Biochemist: The target is a cupin type-2 domain-containing protein from Acidobacteriota.

Target sequence: MHRASAREDSIRAREKPASASWLPKPVLVLPLPKNLRKHMDYFFNWQQHTGSKPDKFYKTTLFQGAHLMVGLNCLEPGQTQSAHAHDGADKFYFVLAGSGTFTVGDEERPAEAGTVIAAPAGIRHGVTNSGTERLSLLVAIAPPPIR

Starting binder: PPSLYQQLLQARDQIENNASPDGQEPATPAEVELHRRLQELLRMLLRGEGDEDERDQQLQQLLQQQQQNERARRRRRGRGPQQQQYYLFDW

Computed backbone of the complex, before any changes:
């Protein structure tokens, strides 16, 4: 069943016999297992997934596939996600609502709704809700965190 | 009712929400092991590995264990483990 929805033969053909040992392998598009797809949602209204916790910012996973995770972080005023880095994964925040102060590498900037904050692999980043309303962040990480 | 996939993600999120460095109590060894097992089960589901009924039974057992871990955490709130501090990576 897994991999029964075969890898693309054209992808394998791109590895053509000539000099195959050094040629990059074609990108394999592996479909999700059939029964997993039957049970997955594809459409999310982020506002229906918000939440809070009194002593830590709230997070929830909207979607996780083999290559991408999409989640939601909600920070109440004064809450912080401490500076951290993801080795081997690229991340971004998209500010859905509210505002906050973001650290990325050596830079620190306020950002408001509509802002994308990129955190490439290995780059430290963090955020504080320095405002008065809930800060809601869409988070994307590729590949998904192993932890 | 949420799918087993969604329930798996919710259980993992719950452990991570409890056990990050940003003001929550650290994870107990049981929660760390449960997080590891949930991650492995997710990998199996995404790859279509193993028998479907066995995966569902395994997930149900892990979800029950997380409920028990949550009840235990609530009873000991404020007195967490004295020795080891396990914080799970937060995203």
């Amino acid at each position: 069943m897994h991999r029964a929805s075969a890898r693309e033969d054209s992808i394998r053909a791109r590895e053509k016999p000539a000099s195959a040992s050094w040629l990059p392998k074609p990108v394999l598009v592996l479909p999700l297992p059939k029964n997993l797809r039957k049970h997955m949602d594809y459409f999310f209204n982020w506002q229906q997934h918000t939440g809070s916790k009194p002593d830590k910012f709230y997070k929830t996973t909207l979607f996780q596939g083999a290559h991408l995770m999409v989640g939601l972080n909600c920070l109440e005023p004064g809450q912080t996600q401490s500076a951290h880095a993801h080795d081997g994964a690229d991340k971004f925040y998209f500010v859905l609502a509210g505002s906050g102060t973001f650290t990325v590498g050596d830079e620190e900037r306020p950002a408001e709704a509509g802002t994308v904050i990129a955190a490439p692999a290995g780059i430290r980043h963090g955020v504080t809700n320095s405002g008065t309303e809930r800060l809601s962040l869409l988070v994307a990480i590729a590949p998904p965190p192993i932890r | 009712p949420p799918s087993l996939y969604q329930q798996l993600l919710q259980a993992r999120d719950q452990i991570e929400n409890n056990a990050s460095p940003d003001g929550q109590e650290p994870a107990t060894p049981a929660e760390v092991e449960l997080h590891r097992r949930l991650q492995e089960l997710l990998r199996m589901l995404l790859r279509g590995e193993g028998d479907e009924d066995e995966r569902d039974q395994q997930l149900q057992q892990l979800l029950q264990q997380q409920q028990q871990n949550e009840r235990a955490r609530r009873r000991r709130r404020g007195r967490g483990p004295q020795q080891q501090q396990y914080y799970l990576f937060d995203w």

Structural biologist: All structures and binding outcomes here are computed predictions, not measurements.

Biochemist: How would you describe the impact of the binder changes p.Ser3Leu, p.Asp22Gln and p.Gln24Arg?

Structural biologist: Negligible, the prediction suggests, so the starting design remains the parent. Leu3 loses serine's hydrogen bond to target His39. Gln22 trades bonds with target Ser82 for one to the neighbouring Thr80 backbone. Position 24 only grazes the target either way.

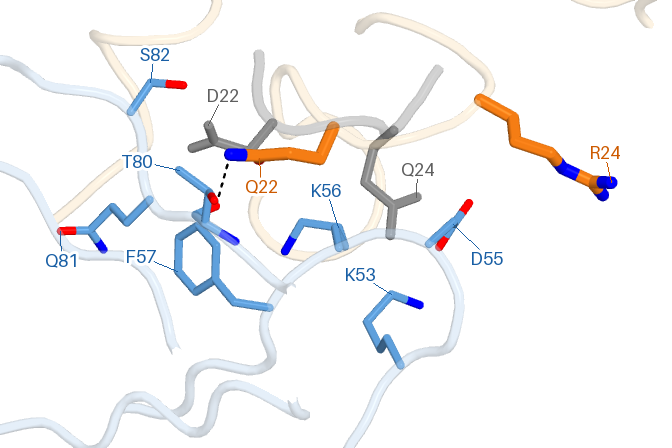
Changes p.Asp22Gln and p.Gln24Arg near target Asp55, Thr80 and Ser82, with old side chains gray, new ones orange and target residues blue. Each close-up shows one of several predicted models, with close polar atoms joined by dashes; a bond that most other predictions lack is treated as absent in the text.

Biochemist: Does p.Leu45Met leave binding intact?

Structural biologist: Yes, and predicted binding improves, making this the parent. Both side chains, in the second helix, merely brush target Pro33 and Leu36. Binder Leu46 gains contact with target Leu32, so the benefit may be indirect.

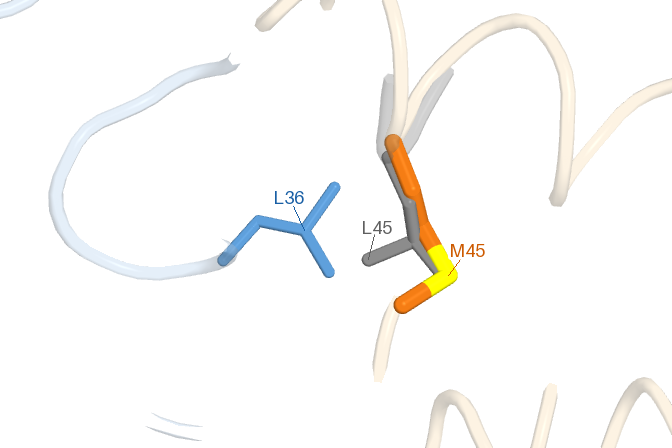
Change p.Leu45Met beside target Leu36.

Biochemist: What happens if we go with p.Asp13Tyr, p.Asp90Phe and p.Trp91Thr?

Structural biologist: Predicted binding gets much weaker, with no reliable placement of the binder. In the parent, first-helix Asp13 hydrogen-bonds to target Thr60 and Thr61, Asp90 pairs with target Lys56 and Lys59, and terminal Trp91 lies against target strands at Met69, Gly71, Val139 and Ile141. Threonine probably cannot cover that surface, but blame is inseparable here.

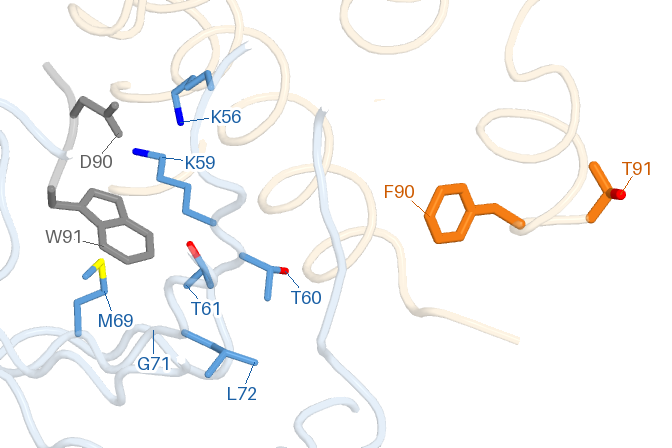
Overlay of p.Trp91Thr and p.Asp90Phe near target Lys56, Lys59 and Met69.

Biochemist: True or false: compared with the parent, p.Asp13Leu, p.Gly23Ala and p.Asp90Lys change binding very little.

Structural biologist: False; modelled binding deteriorates sharply, and no dependable arrangement emerges. Leucine cannot make Asp13's side-chain hydrogen bonds, and Lys90 would bring positive charge to two target lysines. Either could matter, while Gly23 has little contact to lose.

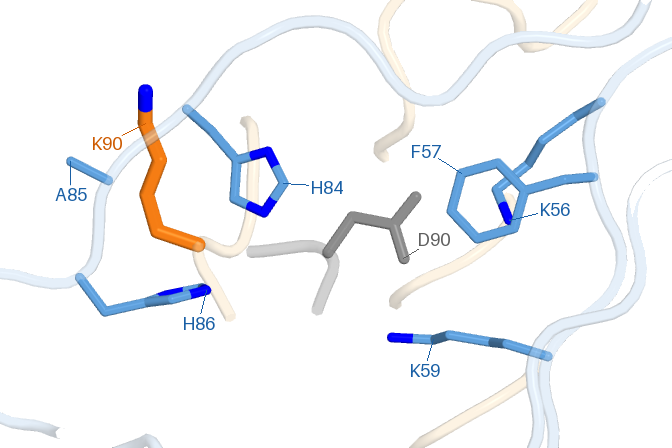
Overlay of p.Asp90Lys near target Lys56 and Lys59.

Biochemist: How's binding affected by p.Leu46Lys?

Structural biologist: Very negatively, in the prediction. Leu46, in the second helix, rests against target Leu32, Gln64 and Gly65. Lysine hardly reaches the target and the binder shifts, suggesting this patch prefers a hydrophobic side chain.

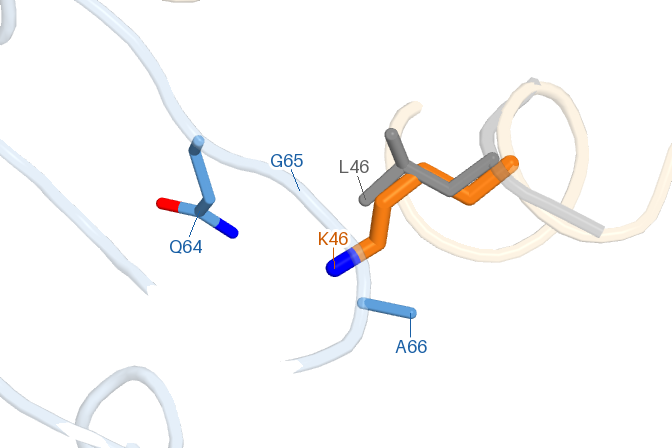
Overlay of p.Leu46Lys near target Gln64, Gly65 and Ala66.

Biochemist: How would you describe the impact of p.Arg47Gln?

Structural biologist: Negligible, as modelled, and the parent stays. Both residues only skim target Pro33, so the charge seems dispensable.

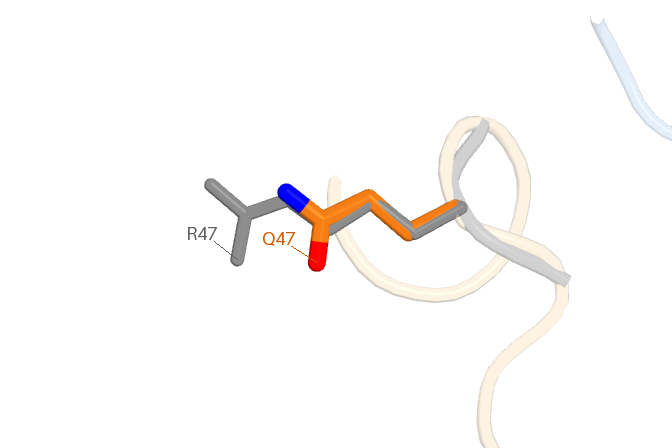
Change p.Arg47Gln, with no target residue close enough to draw.

Biochemist: Does p.Asp90Tyr leave binding intact?

Structural biologist: Yes, predicted binding is essentially untouched, so we keep the parent. Both salt bridges go, but tyrosine lies against target Phe57, Gln81, Ser82 and His84 and bonds to the Ser82 backbone, while binder Asp22 loses contacts there. Position 90 apparently needs no negative charge.

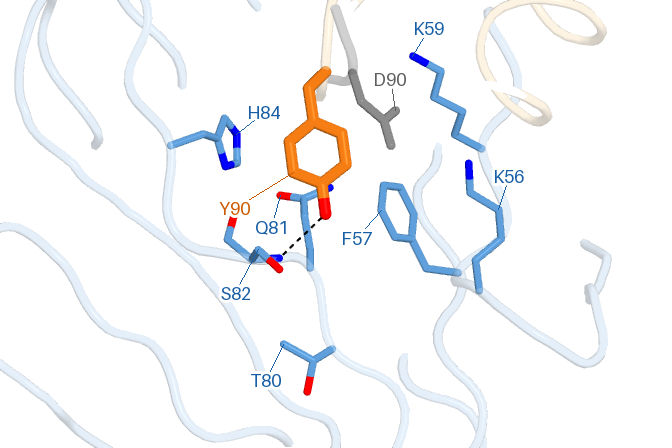
Change p.Asp90Tyr among target Phe57, Gln81, Ser82 and His84.

Biochemist: What happens with p.Glu16Leu, p.Asn17Glu and p.Trp91Met?

Structural biologist: Expected binding gets far weaker, without a credible docked position. The changes remove Glu16's salt bridge to target Lys59, Asn17's amide beside target Lys56, and Trp91's broad ring. Each is a plausible cause.

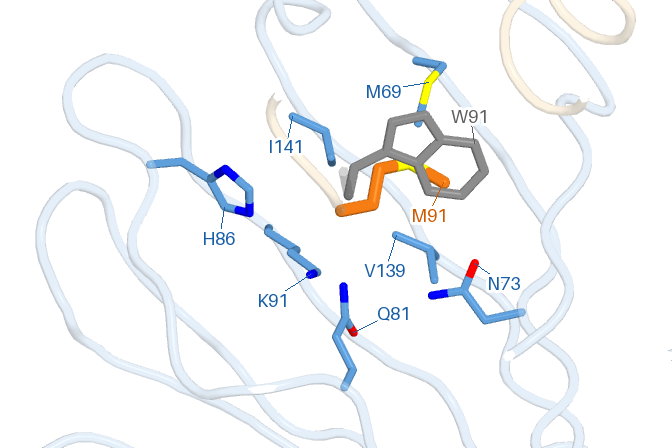
Overlay of p.Trp91Met near target Met69, Val139 and Ile141.

Biochemist: True or false: p.Leu42Arg changes binding very little.

Structural biologist: True, by prediction, and the parent is retained. Arginine preserves leucine's packing from the second helix onto target Gln64, probably through its aliphatic stem. It adds a hydrogen bond to the target's Arg147 backbone, but binder Asp22 loses some packing.

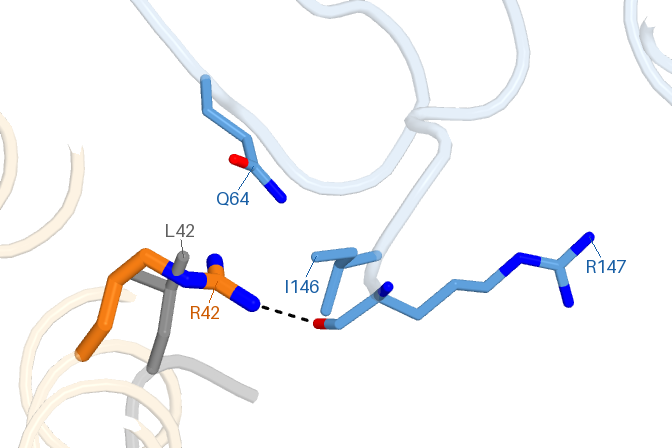
Change p.Leu42Arg near target Gln64 and Arg147.

Biochemist: How's binding affected by p.Arg12Pro, p.Ser20Pro and p.Glu52Asp?

Structural biologist: Very negatively, as computed. Position 12 loses its hydrogen bond to target Gln64, and position 20 leaves target Lys56. The binder docks differently, moving residue 52 from target Asn35 to Lys59, Thr60 and Thr61. Proline may disrupt the first helix, though it isn't tested alone.

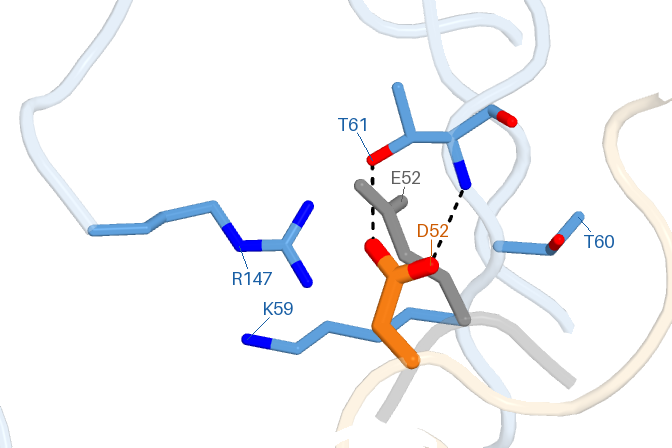
Overlay of p.Glu52Asp near target Lys59, Thr60, Thr61 and Arg147.

Biochemist: How would you describe the impact of p.Glu16Met, p.Asn17Asp and p.Glu52Phe?

Structural biologist: Strongly negative, the prediction says. Met16 loses the salt bridge to target Lys59. Asp17 pairs with target Lys53 and Lys56, and Phe52 settles against target residues 32 to 34, but the binder shifts and its Asp13 releases target Thr60. The new contacts seem poor compensation.

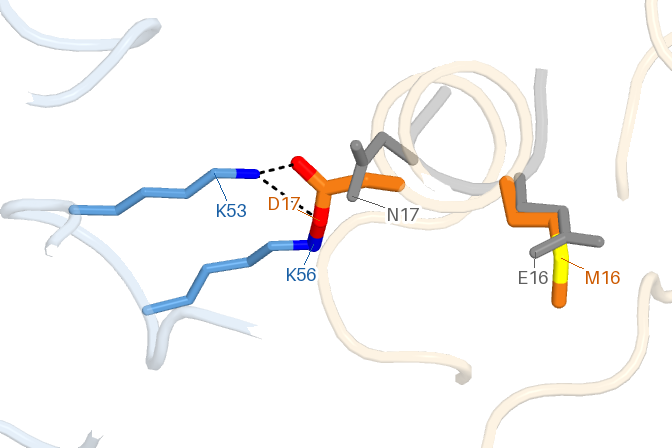
Overlay of p.Asn17Asp and p.Glu16Met near target Lys53 and Lys56.

Biochemist: Do p.Ser20Asp, p.Phe89Pro and p.Asp90Asn leave binding intact?

Structural biologist: Yes, and modelled binding improves, so all three enter the parent. Asp20, in the loop after the first helix, goes beyond serine's simple packing to form salt bridges with target Lys56 and Lys59. Asn90 gives up those lysines and hydrogen-bonds to target Gln81, while Pro89 sheds phenylalanine's contacts with target His86 and Pro145. Relocating the charge may help, but no change is isolated.

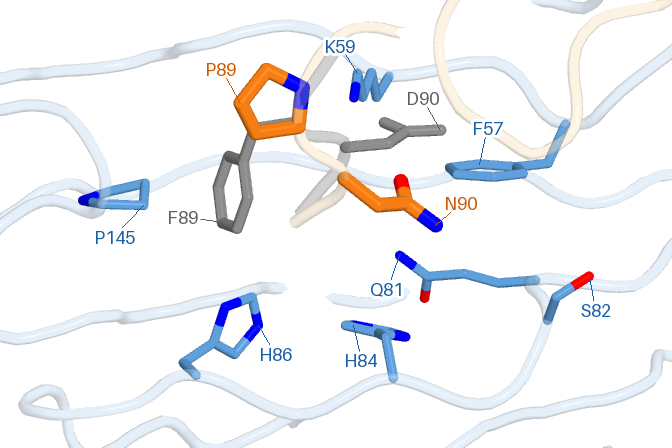
Changes p.Asp90Asn and p.Phe89Pro near target Lys59, Gln81 and His86.

Biochemist: What happens if we go with p.Asn17Glu alone?

Structural biologist: Predicted binding gets weaker. Glutamate gains a salt bridge with target Lys53 but loses asparagine's hydrogen bond to the target's Lys59 backbone. An amide can donate a hydrogen bond where a carboxylate cannot, which may matter more than charge.

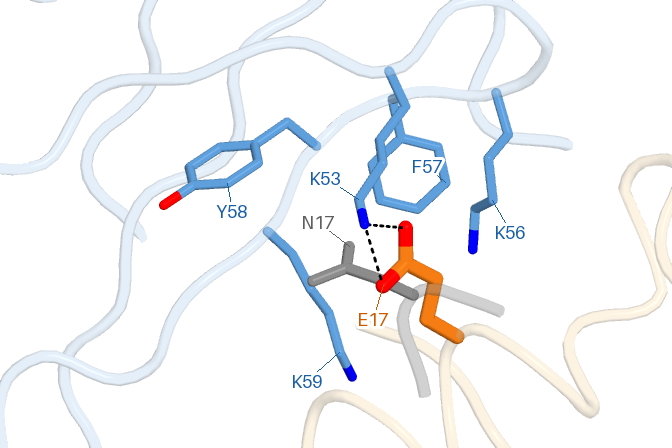
Change p.Asn17Glu near target Lys53, Lys56 and Lys59.

Biochemist: True or false: p.Tyr5Leu, p.Asp13Tyr and p.Glu52Asp change binding very little.

Structural biologist: False; expected binding deteriorates greatly, leaving no trustworthy placement. Tyr5 normally contacts target Leu36 and Met40 and bonds to the Gln64 backbone, which leucine's side chain cannot do. Tyr13 may crowd the target's threonine pair, while Asp52 shortens the side chain that reaches target Asn35.

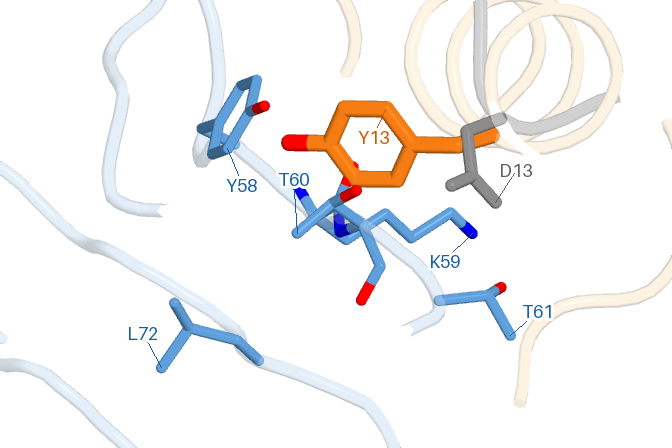
Overlay of p.Asp13Tyr near target Thr60 and Thr61.

Biochemist: How's binding affected by p.Leu8Ile, p.Glu31Asp and p.Met45Ile?

Structural biologist: Positively, in the prediction, and this becomes the parent. Helical positions 8 and 31 have no steady target contact before or after, and Ile45 loses methionine's glancing ones. Binder Asn17 and Pro21 gain contacts with target Lys53, but the cause is unclear.

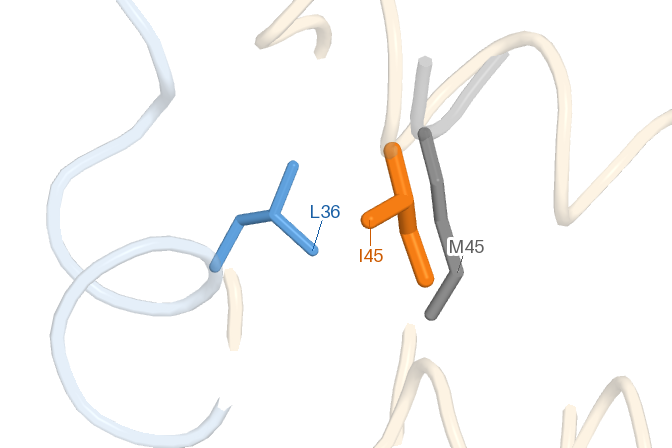
Change p.Met45Ile near target Leu36.

Biochemist: How would you describe the impact of p.Pro21Ala, p.Asp22Gln and p.Gly80Pro?

Structural biologist: Strongly negative, as modelled. Pro21 nestles among target Lys53, Lys56, Phe57 and Lys59, and Asp22 bonds to target Ser82; their replacements scarcely touch the target. Position 80 makes no steady contact either way. Gln22 is tolerated in an earlier variant, so I suspect the lost proline or the stiffening at 80.

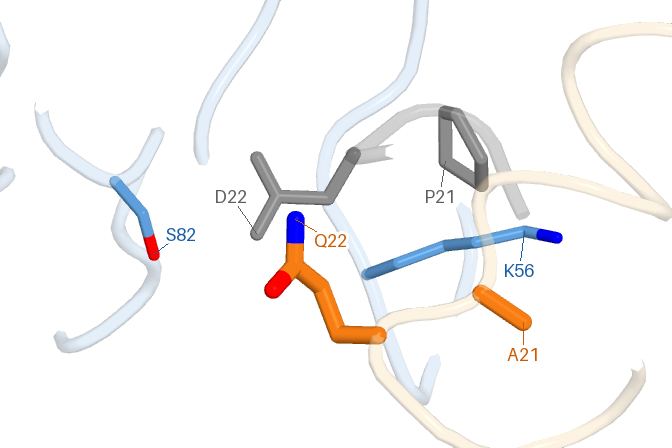
Overlay of p.Asp22Gln and p.Pro21Ala near target Lys56 and Ser82.

Biochemist: Does p.Gly48Val leave binding intact?

Structural biologist: No, it severely impairs predicted binding. Neither residue steadily contacts the target, though binder Asn90 loses hydrogen bonds to target Gln81 and His84. Perhaps the loop after the second helix needs a backbone shape that glycine allows and valine resists.

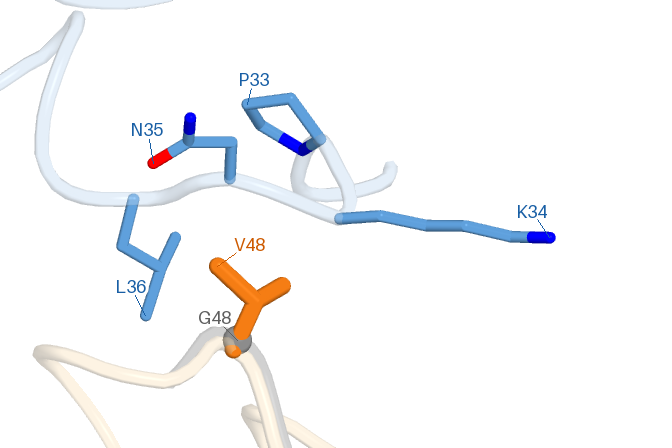
Overlay of p.Gly48Val near target Pro33, Lys34, Asn35 and Leu36.

Biochemist: Which design is best overall?

Structural biologist: The one carrying p.Leu8Ile, p.Ser20Asp, p.Glu31Asp, p.Leu45Ile, p.Phe89Pro and p.Asp90Asn. It has a confidently modelled interface and is predicted to bind far better than the start.

Final binder: PPSLYQQILQARDQIENNADPDGQEPATPADVELHRRLQELLRMILRGEGDEDERDQQLQQLLQQQQQNERARRRRRGRGPQQQQYYLPNW

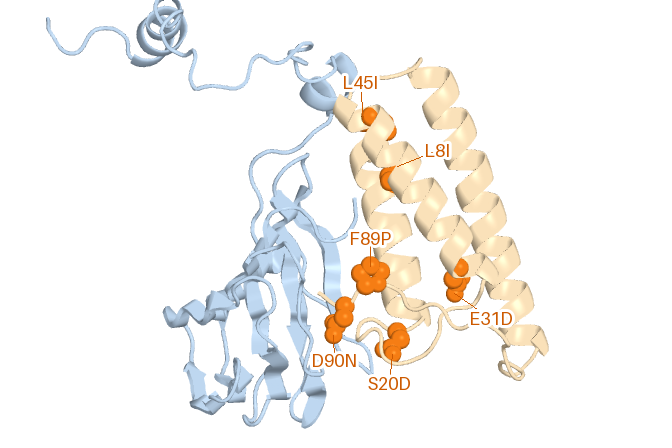
The final complex, with the target pale blue, the binder pale orange and side chains that differ from the start as orange spheres.

Biochemist: What does this target want from a binder?

Structural biologist: The predictions favor hydrogen bonding to the target's Lys59 to Thr61 strand through Asp13 and Asn17, and acidic side chains at 16 and 20 facing target Lys59 and Lys56. They favor Pro21 against target Phe57, aromatic Tyr5 by target Met40, hydrophobic Leu46 by target Gly65, and Trp91's large ring across target Met69 and Gly71. Several of these preferences rest on combined changes, so they remain tentative.

Binder positions 42, 47 and 90 allow some variety. The predictions argue against lysine at 46, glutamate at 17 and valine at 48 and, less directly, against replacing Asp13, shrinking Trp91 or putting proline in the first helix. An added salt bridge is not expected to help reliably when it displaces existing hydrogen bonds.